Engineering a nanobody against a PaaI family thioesterase

The target was a PaaI family thioesterase from Evansella: MNQTFKANELVTVVTENRKPPNCDITLNIQPVKAENGIAEAVWQVDEKFINGVGVAMGGYVASAADITMAYAVSSLLESSESFFSINLQTTFHKPVAVGEAVVEAKVEKKGRKVAYLIAEVKQNGKLAATVHSSVMIINNEE

The starting binder was a nanobody: QVQLQESGGGLVQAGGSLRLSCAASGSISSINTMGWYRQAPGKQREFVAISLFENLNYAGSVKGRFTISRDNAKNTVYLQMNSLEPEDTAVYYCNVFVLGTRYWGQGTQVTVSA

Structure prediction before any mutation:
Amino acid sequence: MNQTFKANELVTVVTENRKPPNCDITLNIQPVKAENGIAEAVWQVDEKFINGVGVAMGGYVASAADITMAYAVSSLLESSESFFSINLQTTFHKPVAVGEAVVEAKVEKKGRKVAYLIAEVKQNGKLAATVHSSVMIINNEE
Amino acid sequence: QVQLQESGGGLVQAGGSLRLSCAASGSISSINTMGWYRQAPGKQREFVAISLFENLNYAGSVKGRFTISRDNAKNTVYLQMNSLEPEDTAVYYCNVFVLGTRYWGQGTQVTVSA
């Protein structure tokens, strides 16, 4: 059964060791920090994520960042708030190979209606991708 | 405040089997994510297997030969290693994440002779 969260409660995957959403499990993403607008996750890049030329498909790299950014924004939300992505923009610097990668995400700025998020995907100490996203903040108590 | 105790390493001939164990103890009621890494001489520590809830993942080099399993009541993870090859020789480390902190065991040596 798919587990759903209030947007501000996604951080309880880290703080209360709750089972994460299905997308985290499917992508082998383990969130390890989610507080104060900052999140970190460990990504176990499996053979199933590798494209036809031997590196992780860019869409999976962007998705790992997207998941991690959700935890970062969740840590700043009020219980009445949720969010939706407006965009997701990825710059690929180096290929990602099978093995462990680390994703670090941060809310760079949170306004009333829009938040700006950044993430970095690193592998073996090297920056592999930079990801930027804007999200719409929705207040559900009205 | 998590302590990890690995056991089960040793010397084995190629084609043989070993079973590694890692027991977690400390201030936690359960551990949902546990994994195994290894480090061969002169190489970086590399991923071997992870149990992320019910999702089991393996490095390609061990797929079909190694099996990760768990006993949640004992907070213990196992790595059954079959059809061992000399290239599997390494120190094997247990790894968990709890509340944003990564914990490592001290490692157990596995040596596979030709």

The site spanned target residues Val13 to Lys33, together with Val42, Gln44, Asp46 and Glu100. The binder's CDR1 loop met target Asn17, CDR2 lay against the stretch around target Lys19 and Asn28, and CDR3 and the framework faced the strands. Numbering is sequential along each chain. All structures and binding effects described here were predicted by computation, and none was measured.

Each candidate was made from, and compared with, the best design so far, called the incumbent. The first, p.Phe97Leu in CDR3, was predicted to weaken binding. The phenyl ring had rested on target Gln30, Val32 and Val42, and with leucine the binder could not be placed reliably. The smaller side chain probably covered this largely nonpolar patch less well.

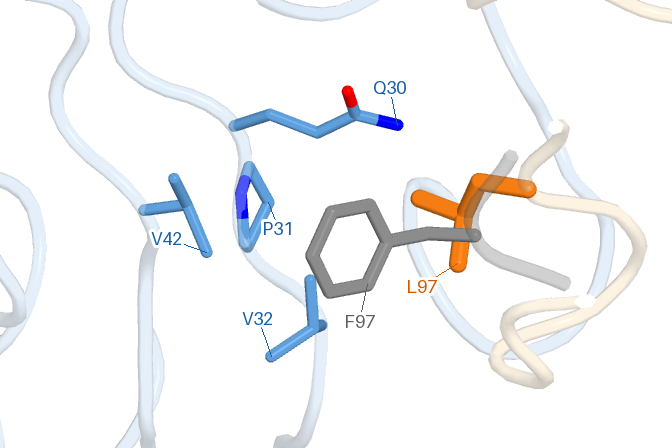
The p.Phe97Leu swap, with the old side chain gray, the new one orange, and target Gln30, Pro31, Val32 and Val42 blue. Dashes in these pictures mark polar contacts in a single prediction; the discussion ignores those that don't recur across predictions.

Combining p.Leu99Thr, p.Gly100Trp and p.Arg102Val in CDR3 also weakened predicted binding, leaving the docking uncertain. Binder Leu99 and Gly100 had only grazed the target, whereas Arg102 had formed a salt bridge with target Glu100. Lost charge or added bulk could have been responsible, but the effects were not separated.

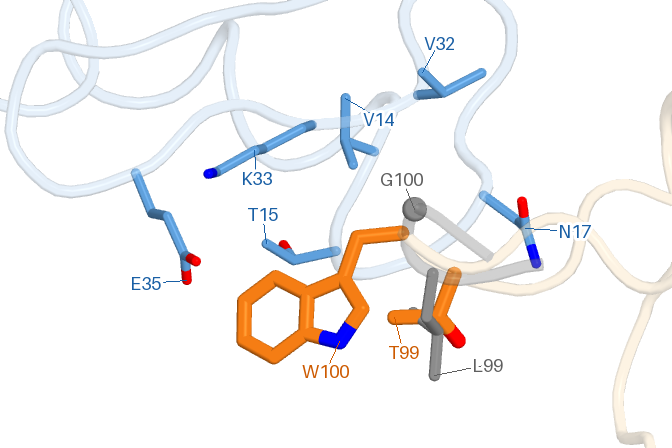
The p.Leu99Thr and p.Gly100Trp swaps, with target Val14, Thr15, Val32 and Lys33.

The CDR2 swap p.Leu52Gln was predicted to strengthen binding, and this candidate became the incumbent. Leucine had made only glancing contact, while glutamine packed against target Gln30 and hydrogen-bonded to the backbone of target Pro31. An amide apparently suited this exposed strand backbone. The binder also shifted, and its Asn55 exchanged a hydrogen bond to the target backbone at Ile25 for one at Ile29.

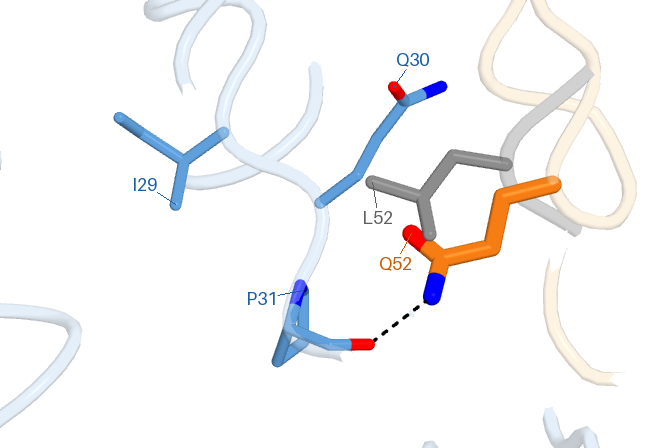
The p.Leu52Gln swap beside target Ile29, Gln30 and Pro31, with the old binder overlaid on the new pose.

With p.Asn57Ser in CDR2, predicted binding was essentially unchanged, so the incumbent stayed. Serine gave up contact with target Asn28 but hydrogen-bonded to target Gln30 and still lay against Gln44, seemingly an even trade.

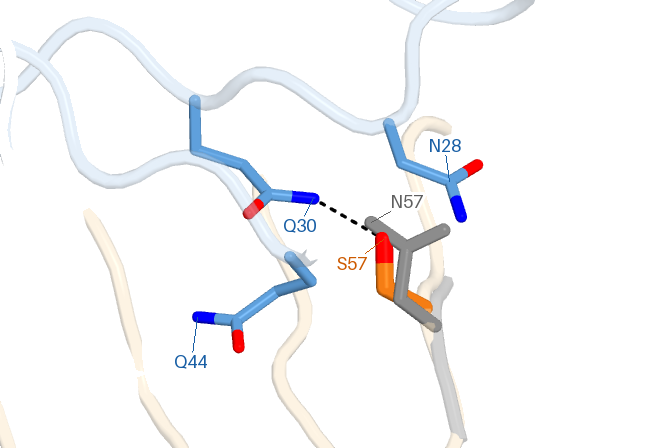
The p.Asn57Ser swap with target Asn28, Gln30 and Gln44.

Nearby, p.Glu54Thr made little difference to predicted binding and was not kept. Glutamate had formed a salt bridge with target Lys19, which the neutral threonine merely brushed. Exposed charge pairs often contribute little because water competes for them, which may have applied in this background.

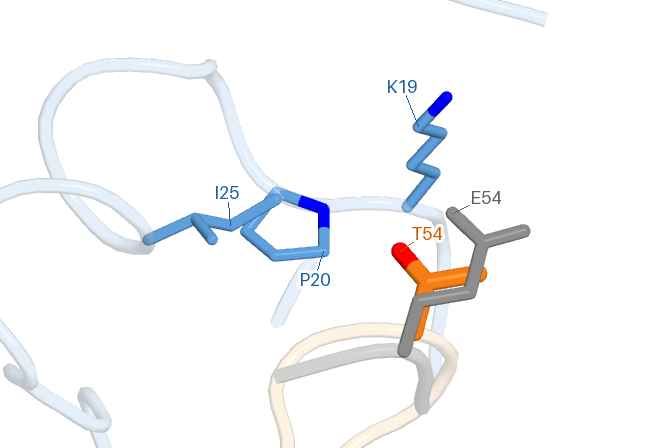
The p.Glu54Thr swap with target Lys19, Pro20 and Ile25.

In CDR1, p.Ser30Phe left modelled binding about level, and the incumbent remained. Serine had scarcely reached target Asn17, whereas the ring leaned on target Thr15. Binder Phe53 meanwhile traded target Pro20 for Asn17, so packing may have been redistributed more than improved.

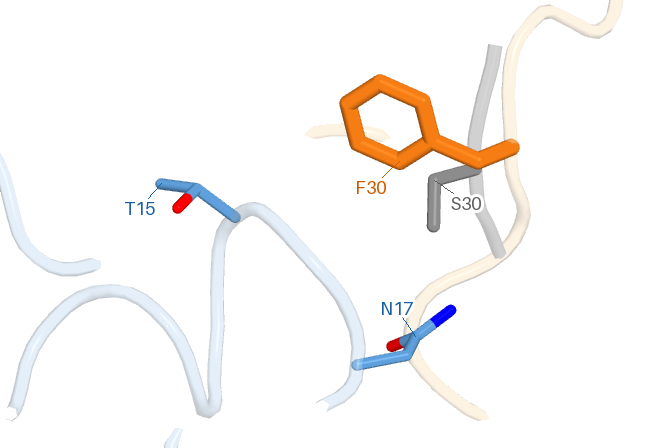
The p.Ser30Phe swap with target Thr15 and Asn17.

Weaker binding was predicted for p.Asn55Ser in CDR2. Asparagine had fitted against target Ile25 and Gln30 while hydrogen-bonding to the backbone of target Ile29. Serine appeared too short to do the same, and neighbouring binder residues lost packing too.

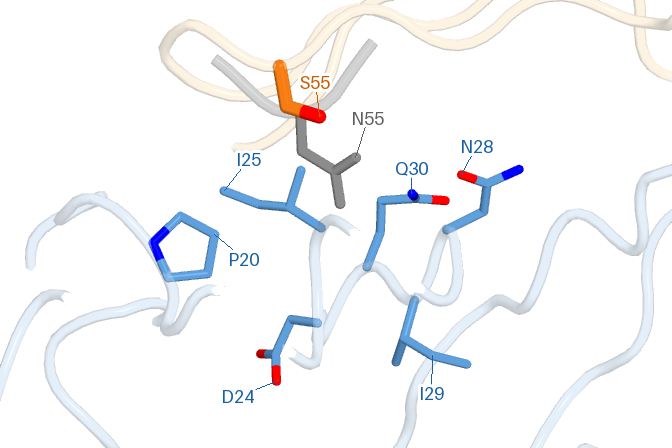
The p.Asn55Ser swap with target Ile25, Asn28, Ile29 and Gln30.

The CDR1 candidate p.Ile31Phe was predicted to weaken binding. Isoleucine had hardly touched target Asn17, yet the variant had no dependable bound arrangement. The contacts did not explain the loss.

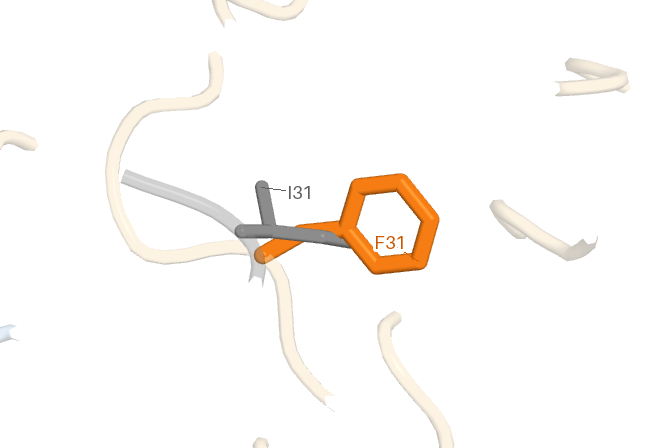
The p.Ile31Phe variant laid onto the earlier design's pose.

Together, p.Ser30Phe, p.Glu54Thr and p.Asn57Ser produced no clear change in predicted binding and were set aside. In a shifted pose, the backbone of binder Phe30 hydrogen-bonded to target Asn17, and binder Ser57 to target Asn28 and Asp46. These gains may have been offset by losing the salt bridge to target Lys19 and packing around target Gln30.

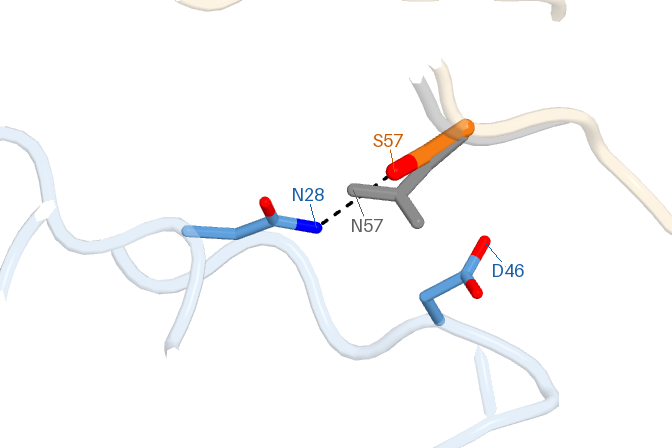
The p.Asn57Ser swap beside target Asn28 and Asp46, with the old binder overlaid on the new pose.

The combination of p.Ser30Phe, p.Asn57Ser and the CDR3 swap p.Thr101Asn was predicted to strengthen binding, and all three joined Gln52 in the incumbent. Binder Phe30 now covered target Thr15 and Glu16, while Ser57 kept contact with target Gln44 but released Asn28. Binder residue 101 had no lasting target contact before or after. Its swap was never tested alone, and no single change could be credited.

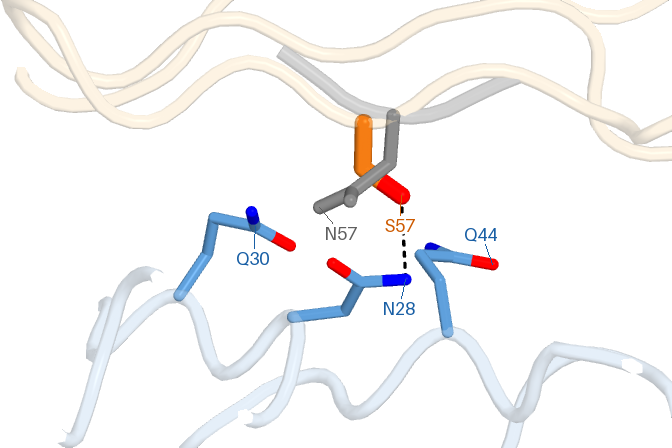
The p.Asn57Ser swap from this combination, with target Asn28, Gln30 and Gln44.

Tried on this new incumbent, p.Glu54Thr weakened predicted binding. The salt bridge to target Lys19 disappeared again, but this time the binder moved, its Phe30 leaving target Thr15 and Glu16 and its Phe47 leaving target Gln44. The cost of a swap evidently depended on the surrounding sequence.

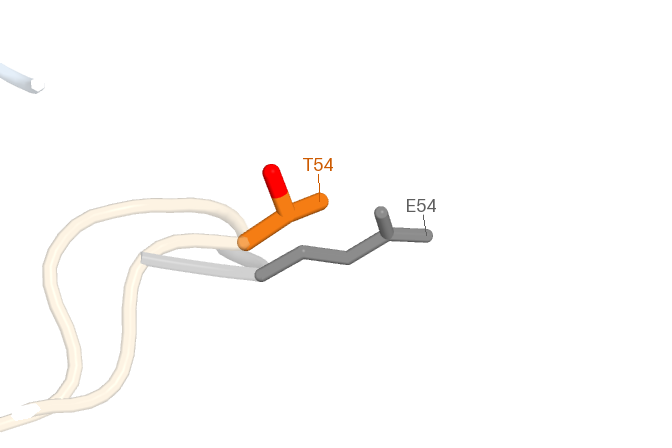
The p.Glu54Thr swap, with the old binder overlaid on the new pose.

Removing a CDR2 side chain with p.Phe53Gly strengthened predicted binding, and the swap was carried forward. The ring's packing against target Arg18, Lys19 and Pro20 was lost, along with the salt bridge from binder Glu54 and some Asn55 contacts. In return, binder Asn32 gained hydrogen bonds to target Asn17 and the backbone of target Val14. Glycine's small size or flexibility may have let CDR1 settle more closely.

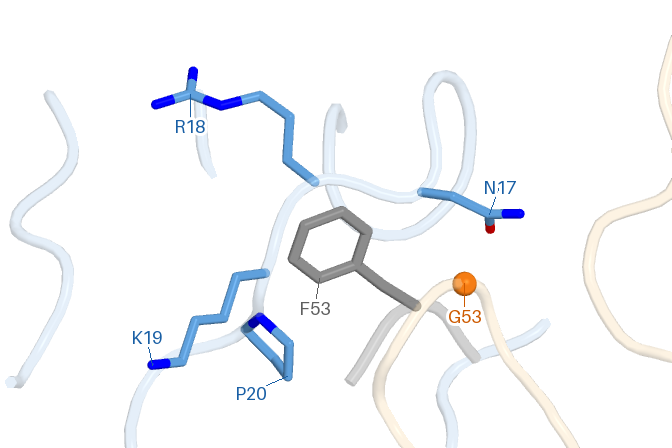
The p.Phe53Gly swap with target Asn17, Arg18, Lys19 and Pro20.

The reversion p.Phe30Ser was predicted to weaken binding. Phenylalanine had spread across target Thr15, Glu16 and Asn17, whereas serine only skimmed Thr15, and binder Asn32 lost its bond to target Asn17. This single swap suggested that the ring mattered in the current background.

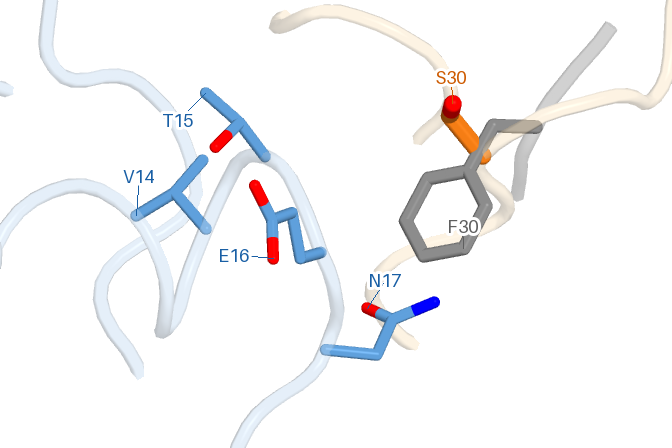
The p.Phe30Ser swap with target Val14, Thr15, Glu16 and Asn17.

For p.Gly53Glu, the prediction was much weaker binding. Glycine had sat just within reach of target Asn17, and no convincing complex emerged with glutamate. A long, charged side chain may have crowded the interface or restricted the loop.

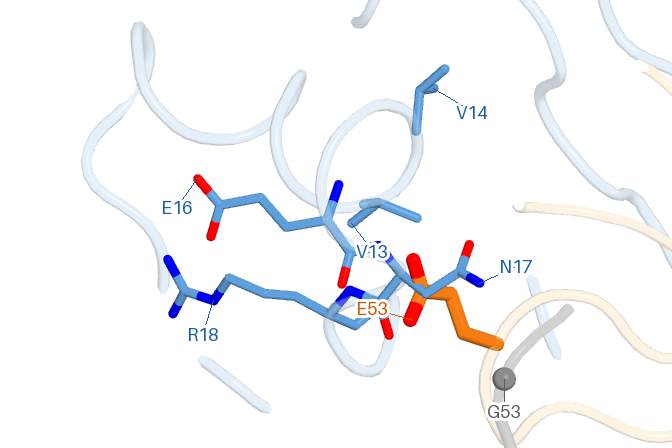
The p.Gly53Glu variant laid onto the earlier design's pose, with target Val13, Val14, Glu16, Asn17 and Arg18.

In CDR3, p.Gly100Asn weakened modelled binding. Glycine had lightly touched target Val32 and Lys33, while asparagine packed against Lys33 and hydrogen-bonded to target Glu35. The added contacts did not account for the result, though the loop may have needed glycine's backbone freedom.

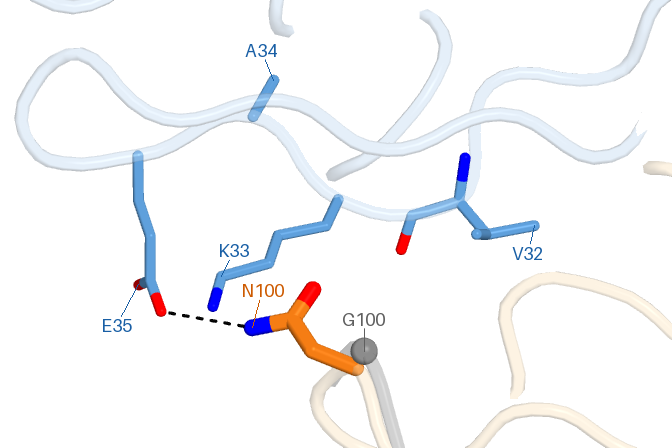
The p.Gly100Asn swap with target Val32, Lys33, Ala34 and Glu35.

Stronger binding was predicted for p.Leu56Ile in CDR2, which entered the incumbent. Leucine had made no consistent contact and isoleucine only grazed target Gln30, so the benefit was probably indirect, perhaps through branching nearer the backbone. Binder Asn32 gained a hydrogen bond to the backbone of target Pro31, binder Glu54 recovered its salt bridge to target Lys19, and binder Asn55 again met target Ile25.

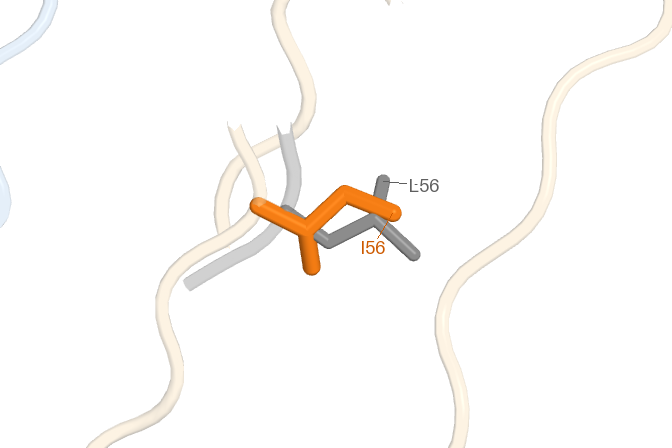
The p.Leu56Ile swap in close-up.

The CDR2 swap p.Tyr58Ser was predicted to weaken binding. Tyrosine had only brushed target Asp46, but replacing it undid the contacts just gained by binder Asn32, Glu54 and Asn55, although new hydrogen bonds formed elsewhere. The ring may have supported the loop's shape.

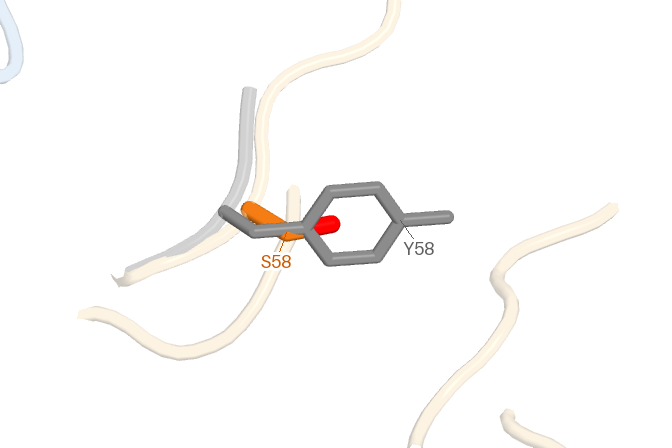
The p.Tyr58Ser swap in close-up.

A candidate carrying p.Gly53Gln, p.Ser57Asn and p.Tyr58Trp was predicted to weaken binding greatly. Each new residue found partners: Gln53 at target Lys19 and Ile25, Asn57 at target Asn28, Asp46 and Lys48, and Trp58 at target Asp46. However, the binder shifted, its Phe30 lost target Thr15, and its Asn32 lost the target backbone at Val14 and Pro31. This fitted a preference for glycine at position 53 without isolating it.

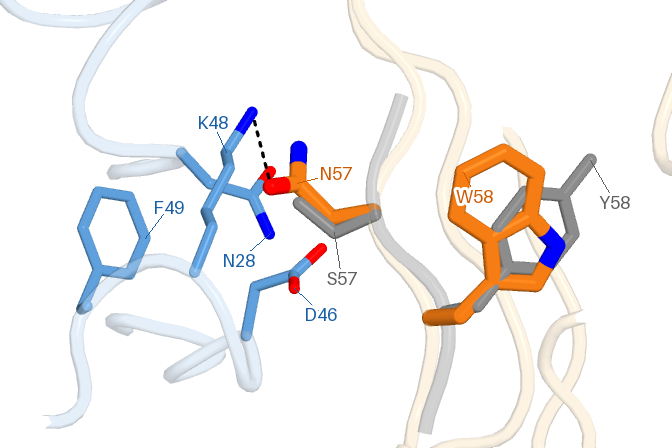
The p.Ser57Asn and p.Tyr58Trp swaps beside target Asn28, Asp46, Lys48 and Phe49, with the old binder overlaid on the new pose.

The best design overall carried p.Ser30Phe, p.Leu52Gln, p.Phe53Gly, p.Leu56Ile, p.Asn57Ser and p.Thr101Asn. Its interface was modelled with confidence, and it was predicted to bind far more strongly than the starting nanobody.

Its sequence was: QVQLQESGGGLVQAGGSLRLSCAASGSISFINTMGWYRQAPGKQREFVAISQGENISYAGSVKGRFTISRDNAKNTVYLQMNSLEPEDTAVYYCNVFVLGNRYWGQGTQVTVSA

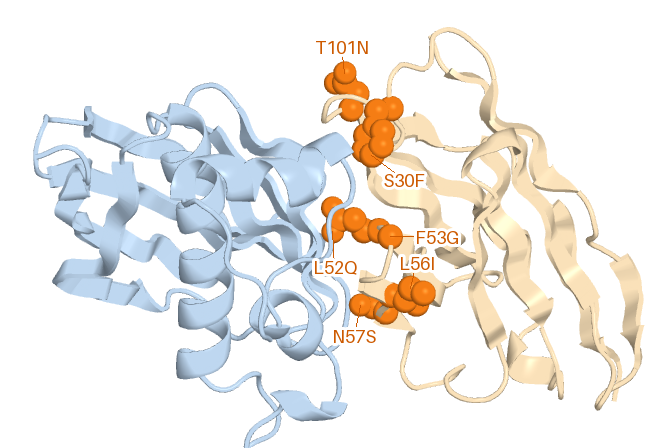
The final complex, with the target pale blue, the binder pale orange and the changed side chains as orange spheres.

Against this target, the predictions favoured aromatic rings at binder position 97, over target Val32 and Val42, and at position 30, over target Thr15 to Asn17. They favoured amides at binder positions 32, 52 and 55, able to reach the target backbone at Val14, Ile29 and Pro31. Glycine at binder position 53, isoleucine at 56 and tyrosine at 58 seemed to help position those contacts, while 57 accepted serine or asparagine. Binder Glu54, Lys63 and Arg102 paired with target Lys19, Asp46 and Glu100, respectively, although only Glu54 was tested alone and its value depended on context. The predictions disfavoured shrinking binder residues 30, 55, 58 or 97 and enlarging 31, 53 or 100, even where a larger side chain made new contacts.